A nanobody against a RelE/ParE family toxin

The target, a type II toxin-antitoxin system RelE/ParE family toxin from Aurantimonadaceae: MARPPVYSRQAEADIRHVFRHSLQLFGPRQARGYSDRIRRACEDLAAGVAKGQAIDRIRAGYLRKLVGSHYVIYRFDDGGRLLVVRILHSRMDLPDHL

The starting nanobody: QVQLVESGGGSVQAGGSLRLSCAASGNTSSRLDMGWFRQGPGKEREGVASIFASDGETYYTDSVKGRFTISQDNAKNTIYLQMNSLKPEDTAMYFCAGFEVVSSGGYFTYTEEYWGRGTQVTVSS

Co-folded model of the target and the binder:
């Protein structure tokens, strides 16, 4: 059984912001569904079921995976565990936010 | 087991003000993230304003920003929506909502959601 993702403090804040923004725009059912979609994507990346795109030009060893309107920005720690570093809107300029 | 009761709705002329209240009662182990939603004639329900329990952070939809203010009174388990400079497009049934938050493994989710019955706001031109 794959080890679950670890979320950075900033990723936790990003998750709250994404959920609250979605709640405001689309209501609670859509917000929960979207949040669950992002969570499942993170779990799939940790399990090796899904793979993102390397972004080494921006930050060596980092990857991104598009989920809806957001990129999950992640890397693997020394023990091979997935660390979710940020969850950023896909229109954000990644160098400014990494 | 949590009940939300809205009050303060009514009819006003454009440019007027109203203050909505939402009182929460019942059992909860933590403070709720709370907010106001509205549904106008022939429209889908939309978020208006929310207040985040952990830090008091507030959110507003763009169409009400600068005109509406959400606030809370923790001693009374009540949130308020001060609505100024009202426009006919603000006409809607306004619903109070509350959300219990749990964090598990660093990921946040809402375990329960509660809804009031709504209070009507009508703004005439």
């Amino acid at each position: 059984m794959a080890r679950p993702p670890v979320y950075s403090r900033q990723a936790e804040a990003d998750i709250r912001h994404v959920f609250r923004h979605s709640l405001q725009l689309f209501g609670p059912r859509q917000a929960r569904g979207y949040s669950d979609r992002i969570r499942r994507a993170c779990e799939d990346l940790a399990a090796g079921v899904a793979k993102g795109q390397a972004i080494d030009r921006i930050r060596a060893g980092y990857l991104r995976k598009l989920v809806g309107s957001h990129y999950v920005i992640y890397r693997f720690d020394d023990g091979g565990r997935l660390l979710v570093v940020r969850i950023l809107h896909s229109r954000m300029d990644l160098p400014d936010h990494l | 087991q949590v009940q939300l009761v809205e009050s303060g709705g009514g009819s006003v002329q454009a440019g007027g003000s109203l203050r909505l209240s939402c009182a929460a009662s019942g059992n909860t182990s933590s403070r709720l993230d709370m907010g106001w939603f509205r549904q106008g004639p022939g429209k889908e329900r939309e978020g208006v304003a929310s207040i985040f329990a952990s830090d008091g952070e507030t959110y507003y939809t763009d169409s009400v920003k600068g005109r509406f203010t959400i606030s809370q009174d923790n001693a009374k388990n009540t949130i308020y929506l001060q609505m100024n400079s009202l426009k006919p497009e603000d006409t809607a049934m306004y619903f109070c909502a509350g959300f219990e938050v749990v964090s598990s493994g660093g990921y946040f989710t809402y375990t329960e959601e509660y809804w009031g019955r709504g209070t009507q706001v009508t703004v005439s031109s």

The site is mostly helical, running from the toxin's Ile15 to Arg39, with Tyr7 alongside. It mixes hydrophobic side chains such as Phe19, Leu23 and Pro28 with polar ones such as His17, Arg20, Gln24 and Arg32. The nanobody meets it with CDR2, CDR3 and some framework residues. Numbering is sequential along each chain, not by an antibody scheme. Every structure and outcome here comes from computation, not measurement.

Each variant is built on, and compared with, the best design so far. Mutated residues are always the nanobody's, and the partners they touch are the toxin's.

1. Q: Tyr110 in CDR3 rests against the toxin's Phe19. Is Y110F predicted to weaken binding? A: No, to strengthen it. Phe110 keeps Phe19 and adds Pro28 and Arg32, while the nanobody's Phe37 reaches Gly27. Losing the hydroxyl probably suits this largely nonpolar patch. The mutation is kept.

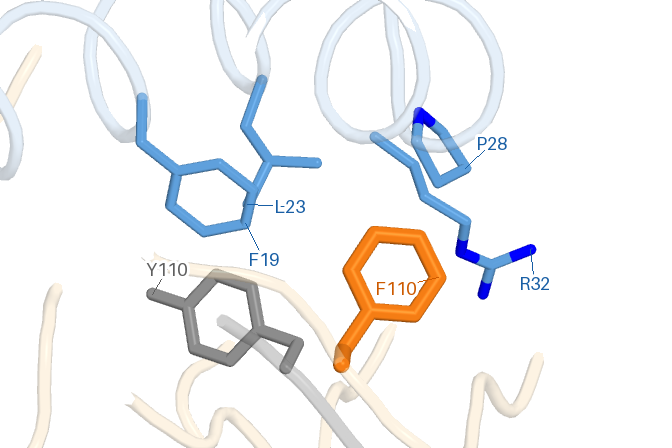
Y110F, with the old side chain gray, the new one orange, and the toxin's Phe19, Leu23, Pro28 and Arg32 blue. The close-ups each come from a single predicted structure, whose polar contacts are dashed; the text goes by what most predictions agree on, which may be fewer bonds.

2. Q: Tyr59 in CDR2 hydrogen-bonds to His17 and touches Arg20, His21 and Gln24; Tyr107 in CDR3 touches Arg39. Does Y59R/Y107W bind more tightly in the model? A: Yes, more tightly. Arg59 keeps all those partners but His21. Trp107 hydrogen-bonds to Tyr7 and spreads across Ile15, Ser35, Ile38 and Arg39. The nanobody's Gly47 gains a backbone hydrogen bond with Leu25, though its Glu113 loses a salt bridge to Arg32. The broad indole may help, but this variant cannot separate the mutations. Both carry forward.

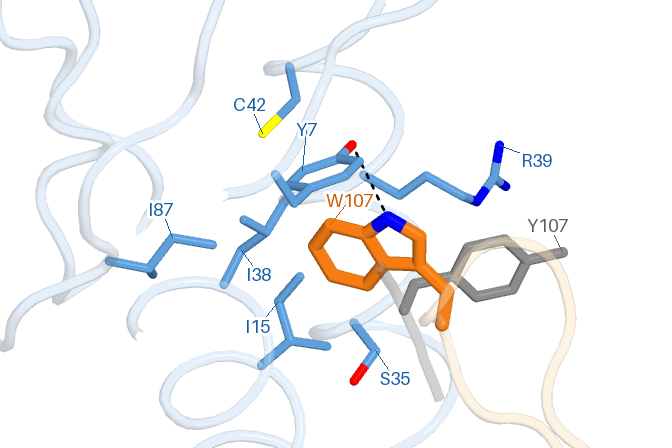
Y107W amid the toxin's Tyr7, Ile15, Ser35, Ile38 and Arg39.

3. Q: In CDR2, Ser50 hydrogen-bonds to Gln24 and Phe52 lies against Arg20. Assume S50T/F52L is introduced. Is binding predicted to drop? A: Yes, sharply. Thr50 bonds to Arg20 instead, and Leu52 still touches it. But the nanobody's Ser54 and Asp55 lose their bonds to Arg20, and its Arg59 sits close to that like charge. Disruption around Arg20 is a plausible cause, with either mutation possibly responsible.

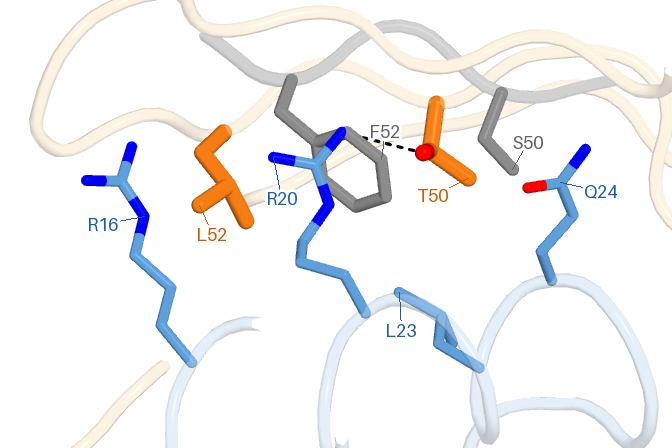
S50T/F52L near the toxin's Arg16, Arg20, Leu23 and Gln24.

4. Q: Ser50 bonds to Gln24, and Trp107 covers the surface from Tyr7 to Arg39. Should we expect S50Q/W107I to weaken binding? A: Yes, greatly. Gln50 touches Gln24 without hydrogen bonding, and Ile107 gives up Ser35, Ile38 and the hydrogen bond to Tyr7. The nanobody's Gly47 also loses its bond to Leu25. Isoleucine may be too small here, though the two effects remain entangled.

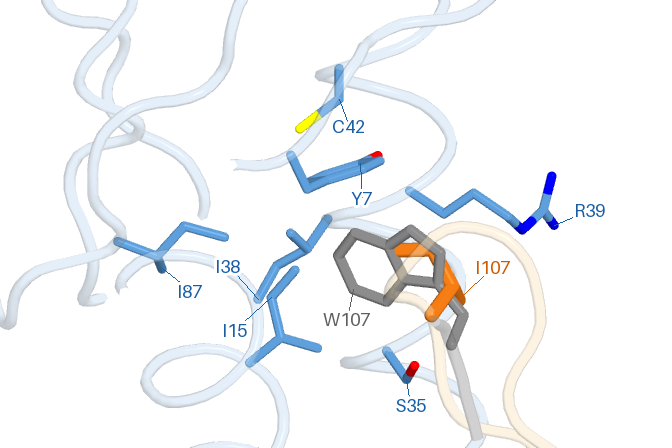
W107I with the toxin's Tyr7, Ile15, Ser35, Ile38 and Arg39.

5. Q: Phe52 leans on Arg20. Is the F52S variant predicted to bind more tightly? A: No, far less tightly. Ser52 hydrogen-bonds to Arg20 and the nanobody's Asp33 gains a salt bridge to it, but Asp55 loses its own, and Ser50 loses its bonds to Gln24. A flat ring against arginine seems to offer support that the new polar contacts cannot replace.

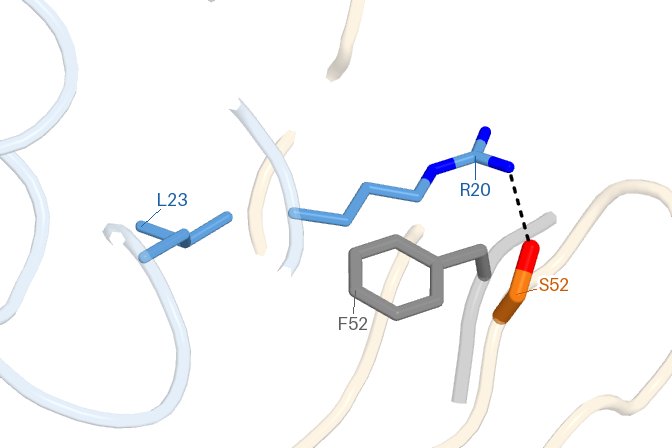
F52S beside the toxin's Arg20 and Leu23.

6. Q: Phe110 now touches Phe19, Leu23, Pro28, Ala31 and Arg32. Suppose we make F110P. Does predicted binding fall? A: No, it rises. Pro110 keeps only Phe19, Pro28 and Arg32. The nanobody's Thr109 now meets Arg32, and its Ser50 touches Gln24 without hydrogen bonding. These contacts do not explain the gain; perhaps proline stiffens CDR3 in a useful shape. Pro110 carries forward.

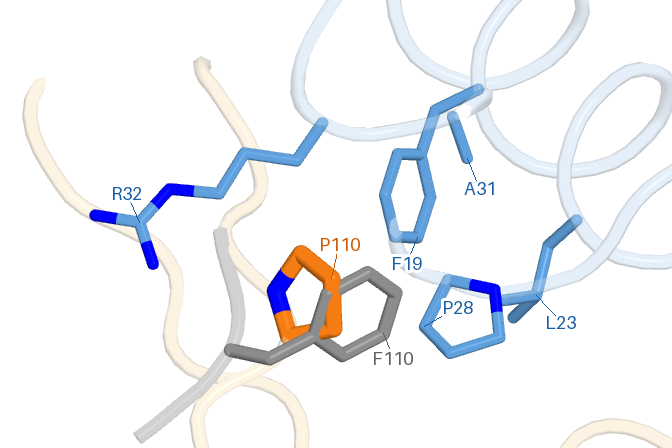
F110P among the toxin's Phe19, Leu23, Pro28, Ala31 and Arg32.

7. Q: Ser50 sits against Gln24. Does S50A weaken binding in the model? A: No, binding looks unaffected. Ala50 makes the same contact, so the hydroxyl, no longer bonded to the toxin, seems dispensable. Ser50 stays.

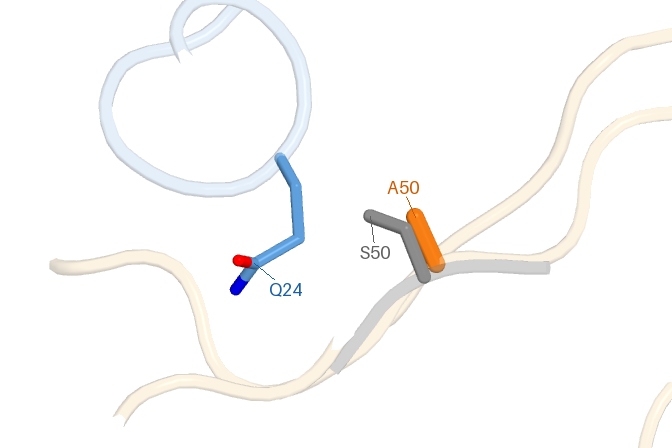
S50A next to the toxin's Gln24.

8. Q: Phe52 touches Arg20, and Glu57, also in CDR2, forms a salt bridge with it. Is F52W/E57Y expected to bind more tightly? A: No, much less tightly. Both new rings touch Arg20, and Trp52 reaches Leu23. The salt bridge goes, the nanobody's Ser54 loses its bond to Arg20, and its Arg59 switches its hydrogen bond from His17 to His21. Together the larger rings may crowd the site.

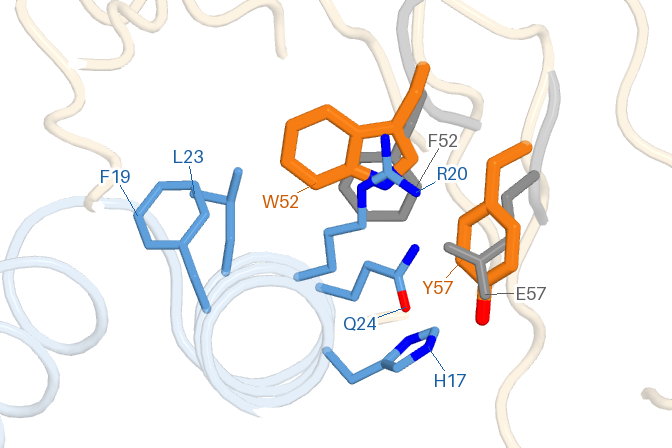
F52W/E57Y with the toxin's His17, Phe19, Arg20, Leu23 and Gln24.

9. Q: Val101 in CDR3 contacts Phe19. Assume V101Y is introduced. Is binding predicted to drop? A: Yes, steeply. Tyr101 still touches Phe19, so the contacts offer no explanation. A bulky ring with a polar tip may simply fit badly.

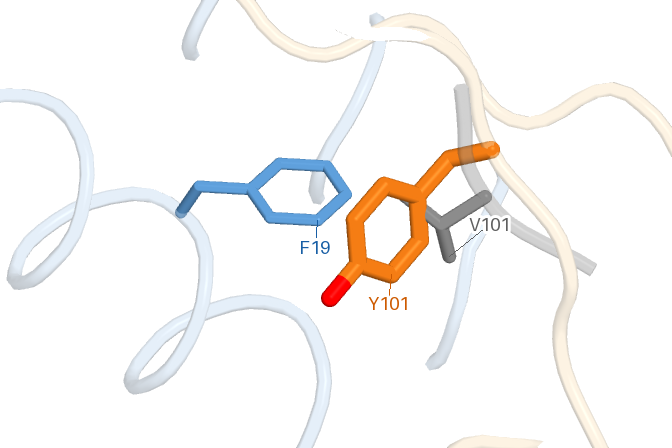
V101Y against the toxin's Phe19.

10. Q: Asp55 in CDR2 makes a salt bridge with Arg20. Is D55E predicted to weaken binding? A: No, it makes little difference. Glu55 keeps the bridge, suggesting that the loop can absorb an extra methylene. Asp55 remains.

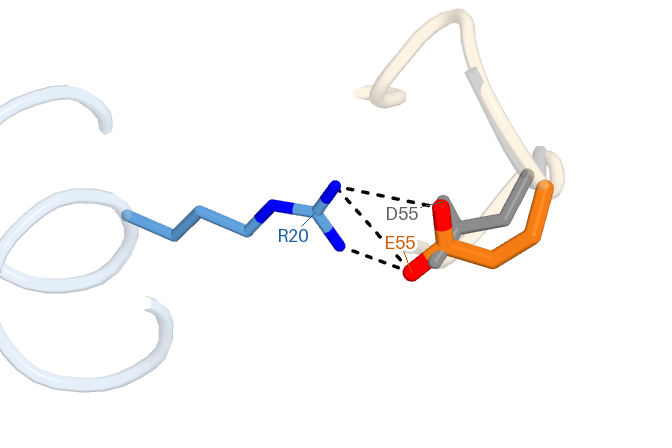
D55E facing the toxin's Arg20.

11. Q: Arg59 hydrogen-bonds to His17 and touches Arg20 and Gln24. Does R59Y bind more tightly in the model? A: No, about as tightly. Tyr59 keeps these contacts and adds His21. Either long hydrogen-bonding side chain seems to serve, which points to Trp107 as the likelier source of the gain in variant 2. Arg59 stays.

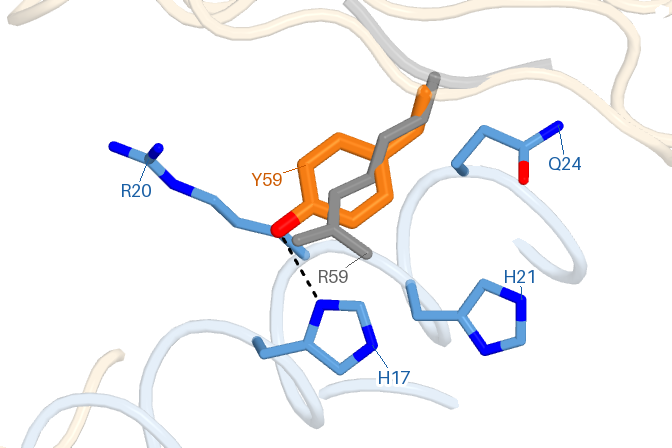
R59Y alongside the toxin's His17, Arg20, His21 and Gln24.

12. Q: Thr109 in CDR3 lies against Arg32. With T109N, should we expect binding to fall? A: No, it is predicted to stay level. Asn109 adds a hydrogen bond to Arg32, which may merely replace one with water. The mutation is not kept.

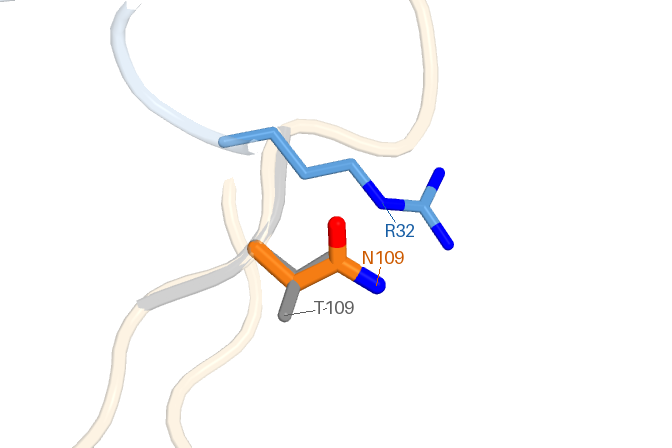
T109N beside the toxin's Arg32.

13. Q: Phe52 touches Arg20, while Phe99 in CDR3 touches Leu23 and Pro28. Does F52Y/F99Q weaken modelled binding? A: Yes, severely. Tyr52 stays against Arg20 and hydrogen-bonds to its backbone, while Gln99 keeps Pro28 but loses Leu23. A polar amide probably suits that hydrophobic pair poorly, though Tyr52 may share the blame.

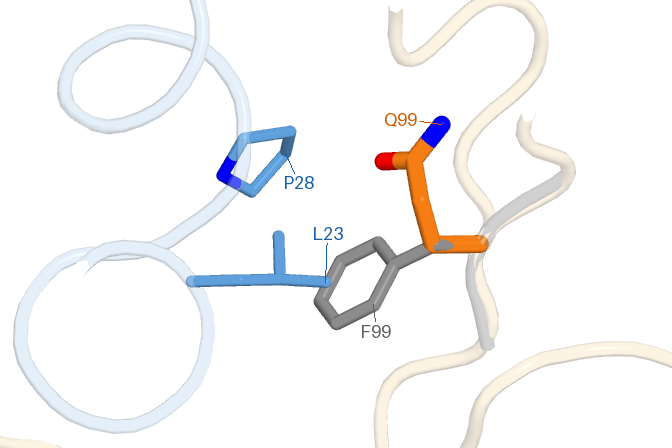
F99Q near the toxin's Leu23 and Pro28.

14. Q: Glu57 pairs with Arg20. Is the E57Q variant predicted to bind more tightly? A: No, about the same. Gln57 only grazes Arg20, so this salt bridge appears expendable, perhaps because the nanobody's Asp55 supplies another. That also casts suspicion on the added bulk in variant 8. Glu57 is retained.

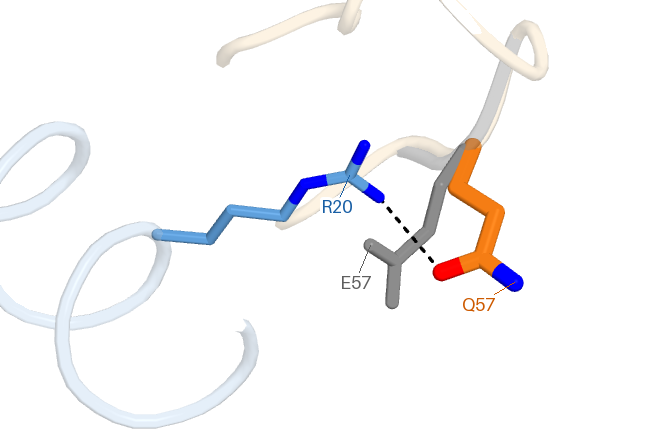
E57Q with the toxin's Arg20.

15. Q: Glu113 in CDR3 contacts Pro28. Assume E113L is introduced. Is binding predicted to drop? A: Yes, it is. Leu113 still touches Pro28, leaving the loss unexplained by contacts. The acid may be useful near the toxin's positively charged Arg32 even without a steady salt bridge.

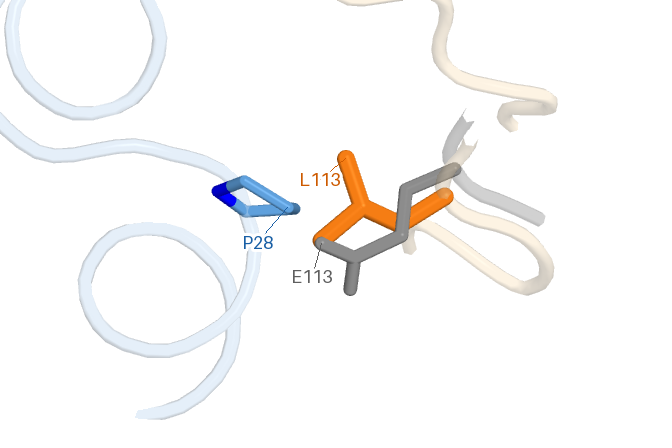
E113L next to the toxin's Pro28.

16. Q: Arg59 engages His17, Arg20 and Gln24, and Phe99 covers Leu23 and Pro28. Is R59Y/F99G expected to weaken binding? A: Yes, by a wide margin. Tyr59 behaves as in variant 11, while Gly99 has no lasting contact with the toxin. Since R59Y alone is neutral, the loss points to F99G, probably through removal of the hydrophobic ring.

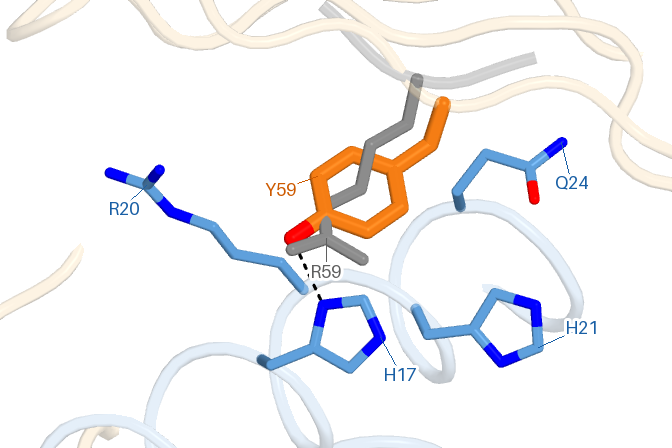
R59Y with the toxin's His17, Arg20, His21 and Gln24.

17. Q: Val101 rests against Phe19. Does V101I bind more tightly in the model? A: No, just as tightly. Ile101 keeps that contact. There seems to be room for a slightly larger aliphatic side chain, though not for tyrosine. Val101 stays.

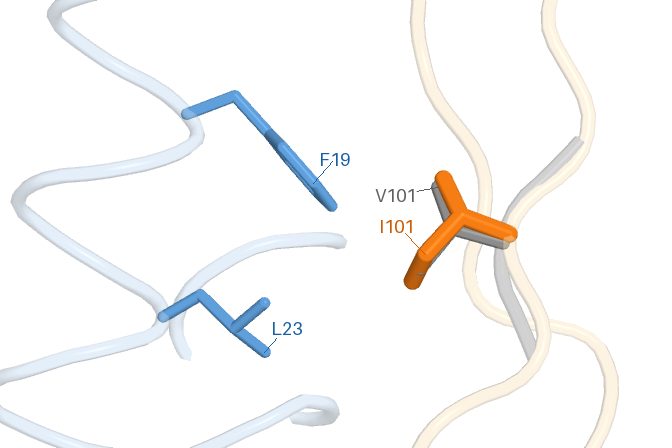
V101I near the toxin's Phe19 and Leu23.

18. Q: Ser50 touches Gln24. Suppose we make S50I. Does predicted binding fall? A: No, it holds steady. Ile50 touches Leu23 as well as Gln24, to no clear benefit. This tolerance hints that the partner mutations drive the losses in variants 3 and 4, although those predate Pro110. Ser50 is retained.

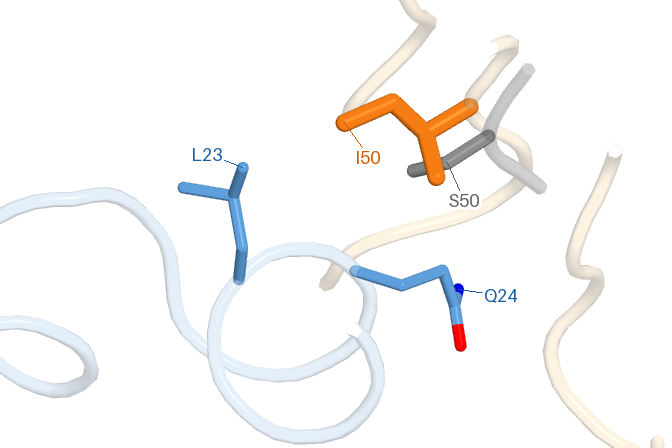
S50I beside the toxin's Leu23 and Gln24.

The best design overall is variant 6, which differs from the start by Y59R/Y107W/Y110P. It has a confidently modelled interface and is predicted to bind far better than the starting nanobody.

Its sequence: QVQLVESGGGSVQAGGSLRLSCAASGNTSSRLDMGWFRQGPGKEREGVASIFASDGETRYTDSVKGRFTISQDNAKNTIYLQMNSLKPEDTAMYFCAGFEVVSSGGWFTPTEEYWGRGTQVTVSS

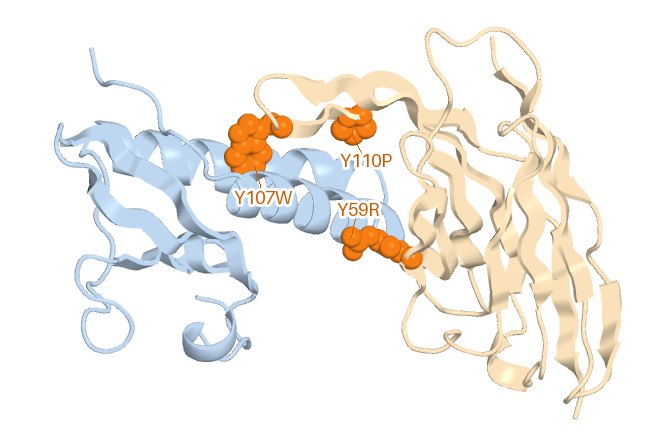
The final complex, with the toxin pale blue, the nanobody pale orange and the side chains that differ from the start as orange spheres.

What does this target want from a binder? The predictions favor hydrophobic coverage from CDR3: Phe99 over the toxin's Leu23 and Pro28, valine or isoleucine at 101 against Phe19, and probably a broad Trp107 reaching Tyr7, Ile15 and Ile38. At 110 they prefer proline to phenylalanine, and phenylalanine to tyrosine. In CDR2 they favor Phe52 against the toxin's Arg20, in a setting where the nanobody's Ser54 and an acid at 55 also engage it.

There is latitude elsewhere: serine, alanine or isoleucine at 50, glutamate or glutamine at 57, arginine or tyrosine at 59, and threonine or asparagine at 109. The predictions argue against stripping the ring from 99, tyrosine at 101, leucine for Glu113, and replacing Phe52, since every variant that does so fares far worse, though only serine is tried alone. An extra hydrogen bond or contact does not by itself promise tighter predicted binding.